# Substitutions in a minibinder for PilZ

The binder covers a patch of strands and loops on the pilus assembly protein PilZ from Pontibacillus marinus, where hydrophobic side chains lie among serines and glutamates. It is an 85-residue minibinder that meets this surface mainly through its first two helices. All structures and binding outcomes here come from a computer model, and none has been measured in an experiment.

Target sequence: MFSNRTEGFRYQFGNPLPCHFQIKKVDGELIDSSEGPASIQDISPSGMRFNSELFIPETEQKDIQLSIRFTLNEYEYKFFGSIVWKKEYEHTCDYGIQLDIGQEEEEELIEQLKVYSKRLLKENNK

Starting design: QKKKSNLKLKYILFFKIQKYAIKKGIMNKDFIDELFKAAKKGSEEKLLKIFKKYEKKYGGKYKPLIKKFEEIYEDPEFRKIAEKQ

A model of the two together, with the target as the first chain:
Amino acid sequence: MFSNRTEGFRYQFGNPLPCHFQIKKVDGELIDSSEGPASIQDISPSGMRFNSELFIPETEQKDIQLSIRFTLNEYEYKFFGSIVWKKEYEHTCDYGIQLDIGQEEEEELIEQLKVYSKRLLKENNK
Amino acid sequence: QKKKSNLKLKYILFFKIQKYAIKKGIMNKDFIDELFKAAKKGSEEKLLKIFKKYEKKYGGKYKPLIKKFEEIYEDPEFRKIAEKQ
């Protein structure tokens, strides 16, 4: 599920990947909310799009930083990022996140997404 | 002291309410958004109007959510934090 759009490497999950997010800060103020469930629709070294039934108010008026936790290939990851856009649907929202991860994390993410993609192809027997 | 921010309380409250609403299968983003805006202004009259609007439109389906909001909003510990200047 790789894309070659303007952002370079981007992986689109065929089945959205379960994750949990936490509102970490809003306008620099520590919130540390409880975690909420979501599902990652696509991901790249610089960003992700996830879908959730949870509505986050005032995303256009405030700087909202999240932590996002997910498991990929049996390894748990926790990334920080900021909401850059929201799209509301009838029962859910999509959130565009700009990720703040280092080069080593980016390289590992790309490698693990390639492993995940190959594993899914074998399991599905296409 | 750092724990008394209205912004922190609003986001925590509305995550709690939404998680309850989702568990009950009665989530409504417009309801949550209207409550979030009204809670900032602290108008009890405005809150009651929102409750009546959604109870009338959806009937008894929303009663548990309204009750849950009232329970959290009237919690002495939450009210202490929410009453900051």

Each trial alters the reference, meaning the best design so far, and is compared with it. The starting design is the first reference.

## Y to F at position 11

Q: What happens when Y becomes F at position 11, in helix 1?

A: The variant is expected to be a weaker binder, and is set aside. Binder Y11 rests against target I23, V26, P57 and I64 and hydrogen-bonds to the P57 backbone. F lacks the hydroxyl for that bond and keeps only V26 and P57, suggesting that the hydroxyl helps seat the ring.

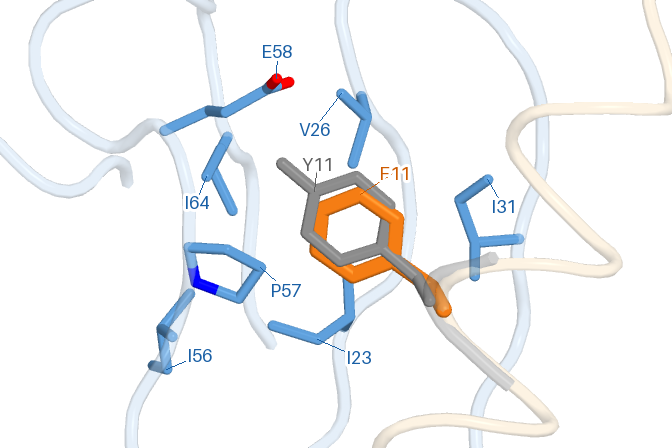
Y to F at position 11 near target I23, V26, P57 and I64, with the old side chain gray, the new one orange and target residues blue. Each close-up shows one of several predicted models, with close polar atoms joined by dashes; a bond that most other predictions lack is treated as absent in the text.

## I to Y at position 22

Q: How does Y in place of I at position 22, further along helix 1, fare?

A: A weaker binder is expected, so I stays. Binder I22 touches target E53 and L54, and Y keeps both while adding P37. However, binder Y11 loses target I64, and binder K29 loses its hydrogen bonds to the backbone of target Y89 and E90. The larger side chain may shift the binder's seating.

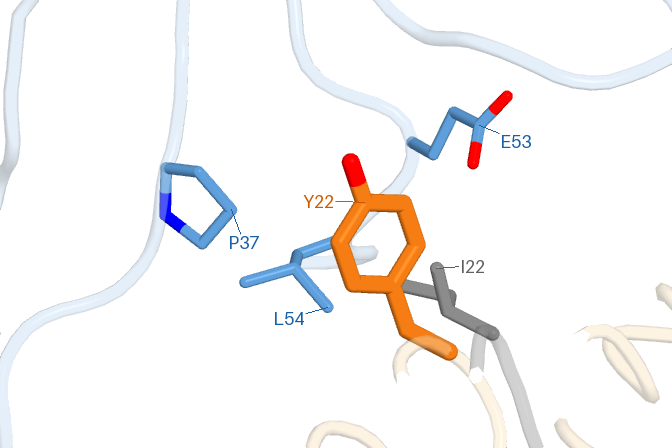
I to Y at position 22, beside target P37, E53 and L54.

## F to L at position 31

Q: What comes of changing F to L at position 31, in helix 2?

A: This design is expected to be a much stronger binder and becomes the reference. Neither side chain has lasting contact with the target, so the effect is probably indirect, perhaps through how the helices fit together. Binder K19 now touches target L54, and binder M27 reaches target F55. Binder K29 trades its backbone hydrogen bonds to target Y89 and E90 for a salt bridge with E88.

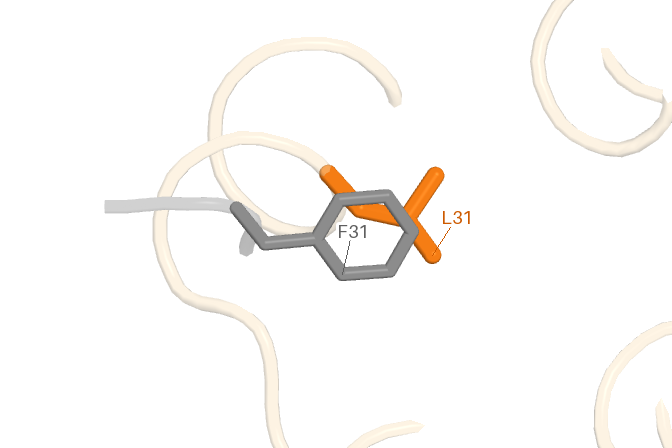
F to L at position 31, with no target residue close enough to be drawn.

## Y to K at position 11, F to W at position 15

Q: What if Y becomes K at position 11 while F becomes W at position 15?

A: The pair is expected to give a much weaker binder and is dropped. The model cannot place this variant reliably. In the reference, binder Y11 and F15 cover hydrophobic residues including target V26, I64, F21 and I23. A charge or a bulkier ring could each disturb that fit, and the trial cannot separate them.

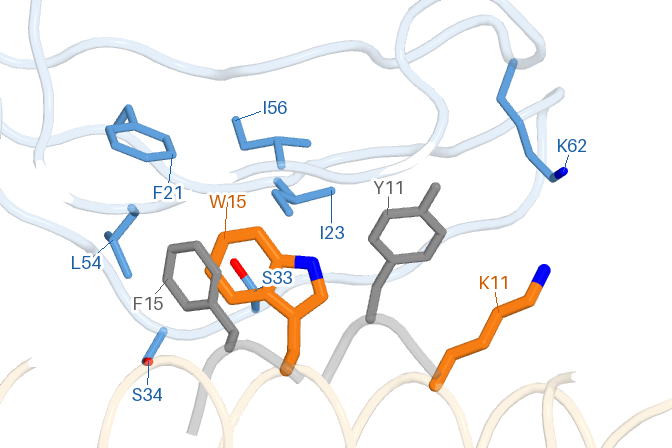
Y to K at position 11 and F to W at position 15, laid onto the reference's pose near target F21, I23, L54 and K62.

## L to I at position 7, K to V at position 19

Q: How do L to I at position 7 and K to V at position 19 do together?

A: They are expected to make a weaker binder, and neither is kept. Binder I7 retains the contacts of L7 with target V26 and K62, but not E29. Binder V19 still touches target L54, but cannot make the hydrogen bonds of K19 to S34 and the E35 backbone. Losing those bonds is a plausible cause, though neither substitution is tried alone.

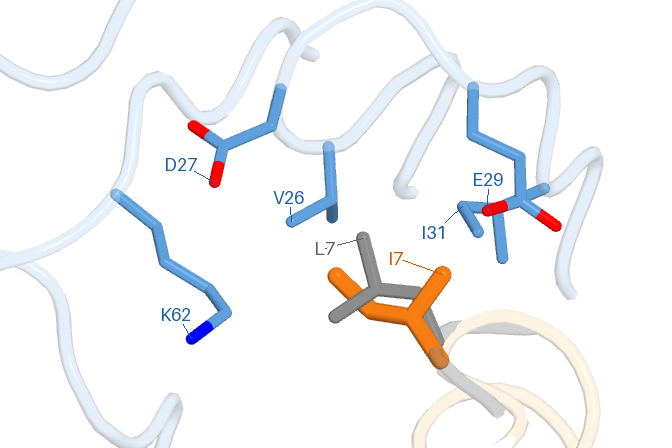
L to I at position 7, near target V26, E29 and K62.

## F to Y at position 36

Q: What does F to Y at position 36, in helix 2, do?

A: The expectation is a much weaker binder, so F remains. Both rings lie against target P57 and E58, and Y adds a hydrogen bond to E58. These contacts do not explain the result, but they show that an extra hydrogen bond need not improve a design.

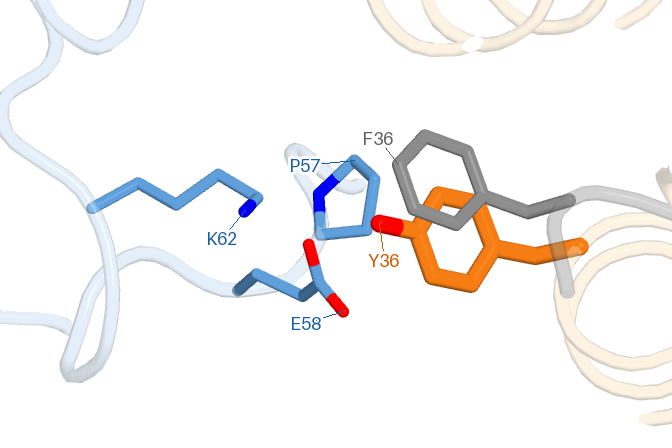
F to Y at position 36, beside target P57, E58 and K62.

## K to G at position 19, K to P at position 29

Q: And K to G at position 19, combined with K to P at position 29?

A: The combination is expected to be a much weaker binder and is discarded. Binder G19 gives up target S34, E35 and L54, while binder P29 keeps target F55 but loses the E88 salt bridge. A new salt bridge from binder K10 to target E58 evidently does not compensate. G and P can also destabilize helices, so either may contribute.

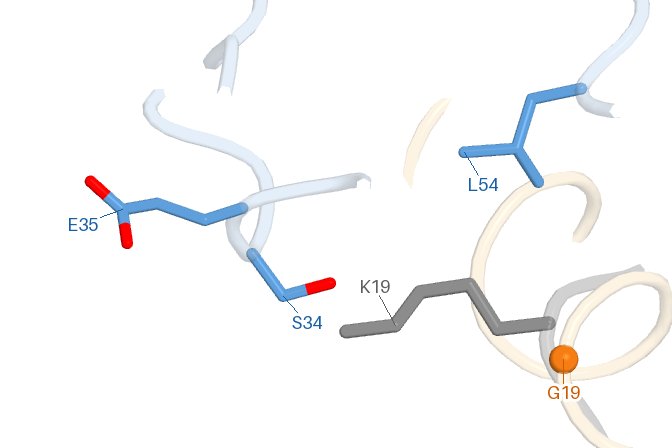
K to G at position 19, near target S34, E35 and L54.

## Y to I at position 11

Q: What is the result of Y to I at position 11?

A: With I, the design is expected to be a much weaker binder, and the reference stands. The new side chain touches target V26 and I31 but loses P57, I64 and the backbone hydrogen bond. I is hydrophobic, but probably too short to span this site.

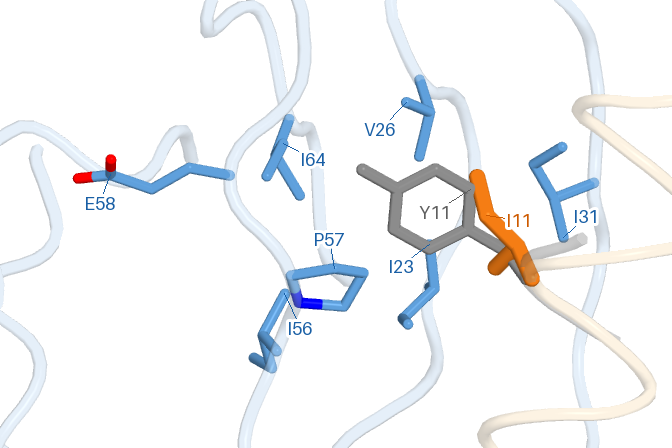
Y to I at position 11, among target V26, I31, P57 and I64.

## K to I at position 8, F to V at position 15

Q: What follows from K to I at position 8 with F to V at position 15?

A: A much weaker binder is expected, and both are left behind. Binder position 8 touches target I31 either way. Binder F15 spreads over target F21, I23, L54 and the stretch from S33 to G36, whereas V reaches only S33. Binder K19 also loses its hydrogen bond to target S34. The smaller residue at position 15 is the likelier cause, though it is not isolated.

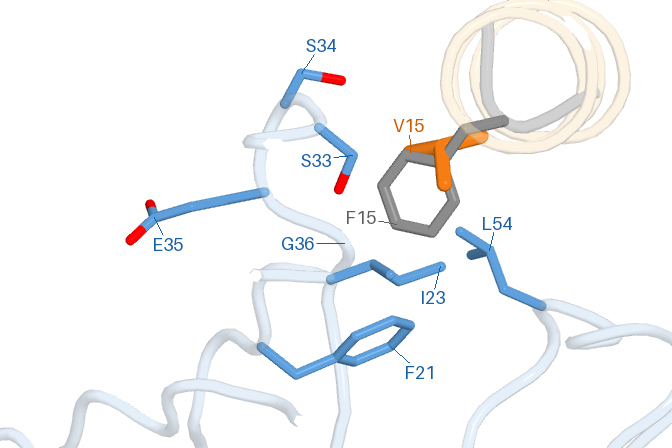
F to V at position 15, near target F21, I23, S33 and L54.

## F to M at position 15

Q: How does the design respond to F to M at position 15?

A: It is expected to be a weaker binder, so F is retained. M still reaches target F21, I23 and S33, but loses S34, E35, G36 and L54. A slender, flexible chain seems to fill this broad site less well than a flat ring.

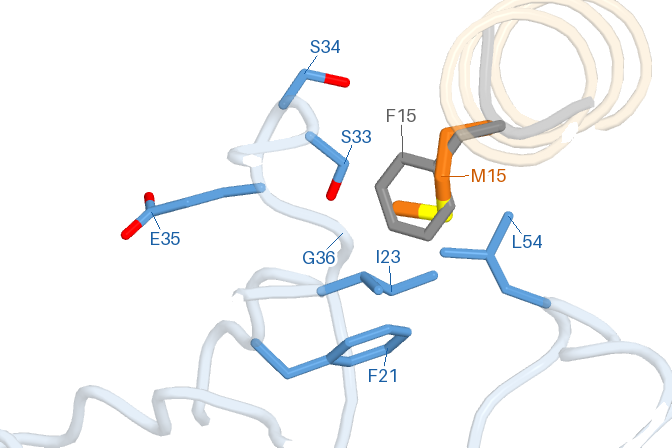
F to M at position 15, near target F21, I23, S33 and L54.

## Y to W at position 11

Q: Where does Y to W at position 11 leave the design?

A: It is expected to be a much weaker binder and is not taken forward. W keeps target V26, P57 and I64 and adds I23, I31 and I56, but loses the hydrogen bond to the P57 backbone. Binder L7 also comes away from target V26 and K62. The wider contact apparently cannot offset the missing bond and the displaced neighbor.

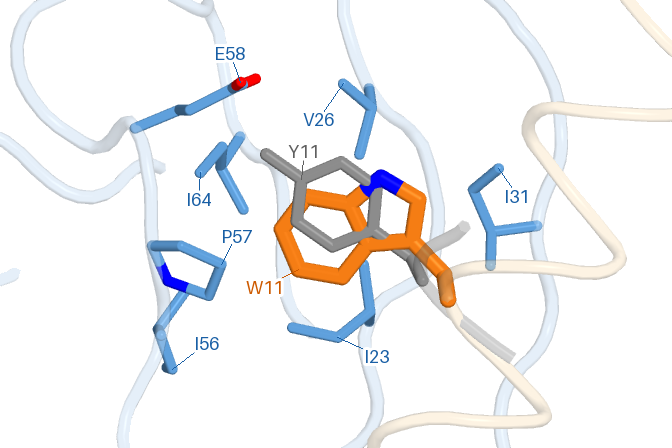
Y to W at position 11, among target I23, V26, I31, I56, P57 and I64.

## Y to V at position 11

Q: What about Y to V at position 11?

A: V is expected to yield a much weaker binder, so Y stays. It touches only target I31, giving up V26, I64 and P57 along with the hydrogen bond. Like I, it probably lacks both the reach and the polar tip this site favors.

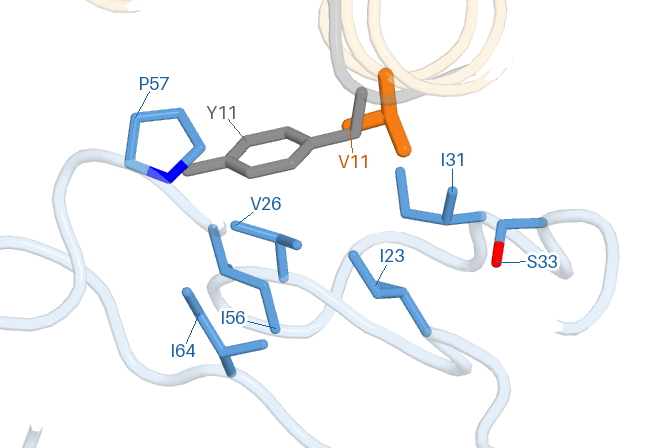
Y to V at position 11, near target V26, I31, P57 and I64.

## Y to N at position 11, K to E at position 29

Q: What happens with Y to N at position 11 plus K to E at position 29?

A: The result is expected to be a much weaker binder and is not adopted. No trustworthy binding arrangement emerges. N removes the ring that meets target V26 and I64, while E replaces the positive partner of target E88 with a negative one. Either could be responsible.

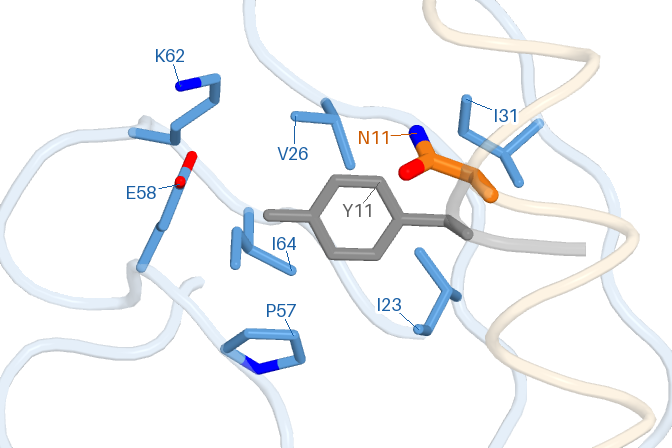
Y to N at position 11, laid onto the reference's pose near target V26, P57 and I64.

## K to T at position 8, F to L at position 14

Q: What comes of K to T at position 8 and F to L at position 14, both in helix 1?

A: Together they are expected to make a stronger binder, which becomes the reference. Binder K8 touches target I31, whereas T hydrogen-bonds to target E29. Binder L14 keeps the contact of F14 with target P57 but loses F55. Nearby, binder K4 gains a hydrogen bond to the target L30 backbone, and the binder S5 backbone gains one to target E29. These bonds may secure the start of helix 1, but the credit belongs to the pair.

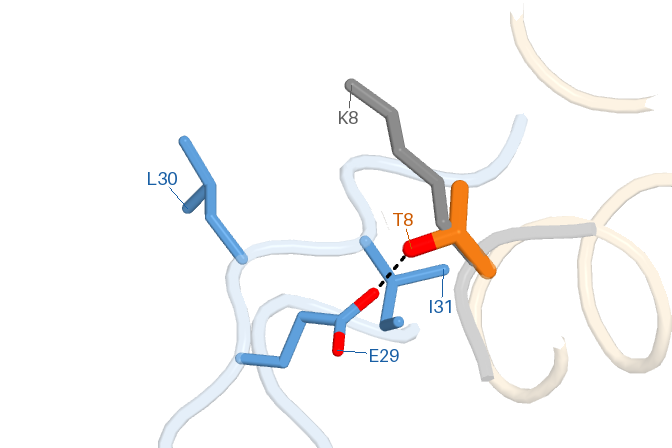
K to T at position 8, beside target E29, L30 and I31.

## I to W at position 22

Q: How does I to W at position 22 turn out?

A: This variant is expected to be a much weaker binder, so I is kept. W stays against target E53, hydrogen-bonds to it and reaches P37, but leaves L54. Binder K4 also loses its bond to target L30. As with Y here, a large ring may unsettle contacts elsewhere.

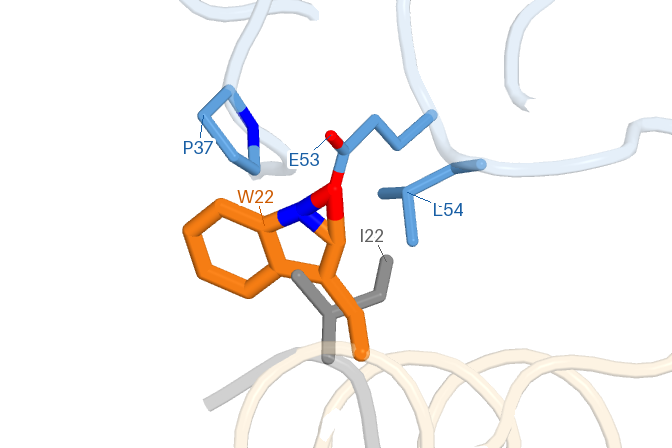
I to W at position 22, beside target P37, E53 and L54.

## Y to L at position 11, K to M at position 29

Q: What do Y to L at position 11 and K to M at position 29 do together?

A: They are expected to produce a much weaker binder, leaving the reference unchanged. The model finds no dependable placement. L cannot hydrogen-bond to the target P57 backbone, and M cannot form the salt bridge with target E88. Both losses may matter, and their shares are unknown.

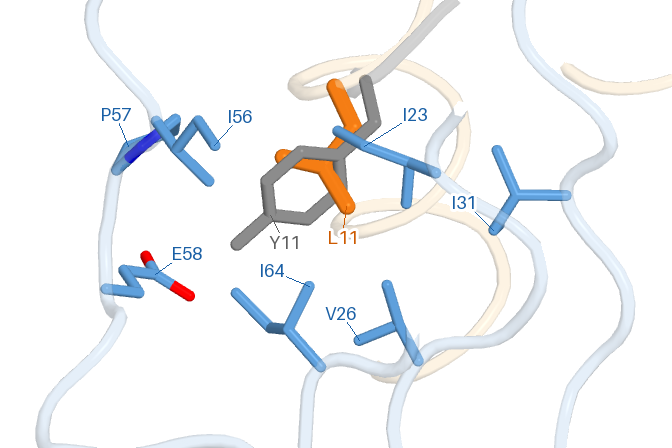
Y to L at position 11, near target I23, V26, P57 and I64.

## The best design

The best design carries F to L at position 31, K to T at position 8 and F to L at position 14. It is expected to be a much stronger binder than the starting design, and its interface is predicted with confidence.

Final design: QKKKSNLTLKYILLFKIQKYAIKKGIMNKDLIDELFKAAKKGSEEKLLKIFKKYEKKYGGKYKPLIKKFEEIYEDPEFRKIAEKQ

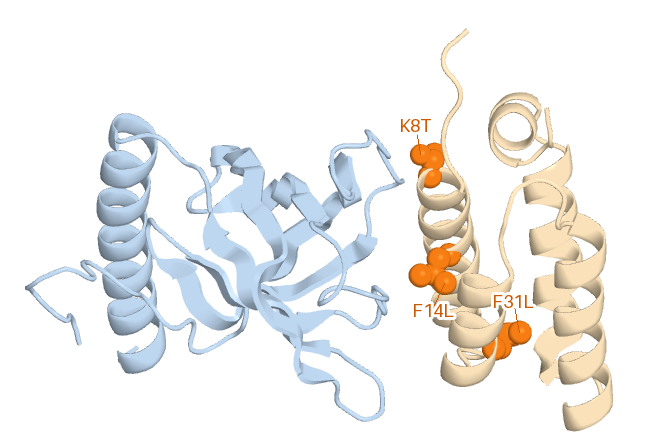
The whole final complex, with the target pale blue, the binder pale orange and the side chains that differ from the start as orange spheres.

## What this target wants from a binder

The predictions favor two aromatic anchors on helix 1. Binder position 11 suits Y, whose ring meets target I23, V26 and I64 while its hydroxyl reaches the P57 backbone. Position 15 suits F, spread over target F21, I23, S33 and L54.

Around these anchors, the predictions favor compact I at binder position 22 against target L54, and F at position 36 against target P57 and E58. Binder Q18, never varied, hydrogen-bonds to the target F55 backbone. Binder K19 supplies hydrogen bonds to target S34 and E35, and binder K29 pairs with target E88, though both are changed only in combinations. Binder T8, bonding to target E29, is favored together with L14. So is L at position 31 in its own right, despite making no steady target contact.

The predictions argue against replacing either anchor, putting large rings at position 22, or adding a hydroxyl at position 36. On this surface, more contacts or an extra hydrogen bond do not by themselves mean stronger predicted binding.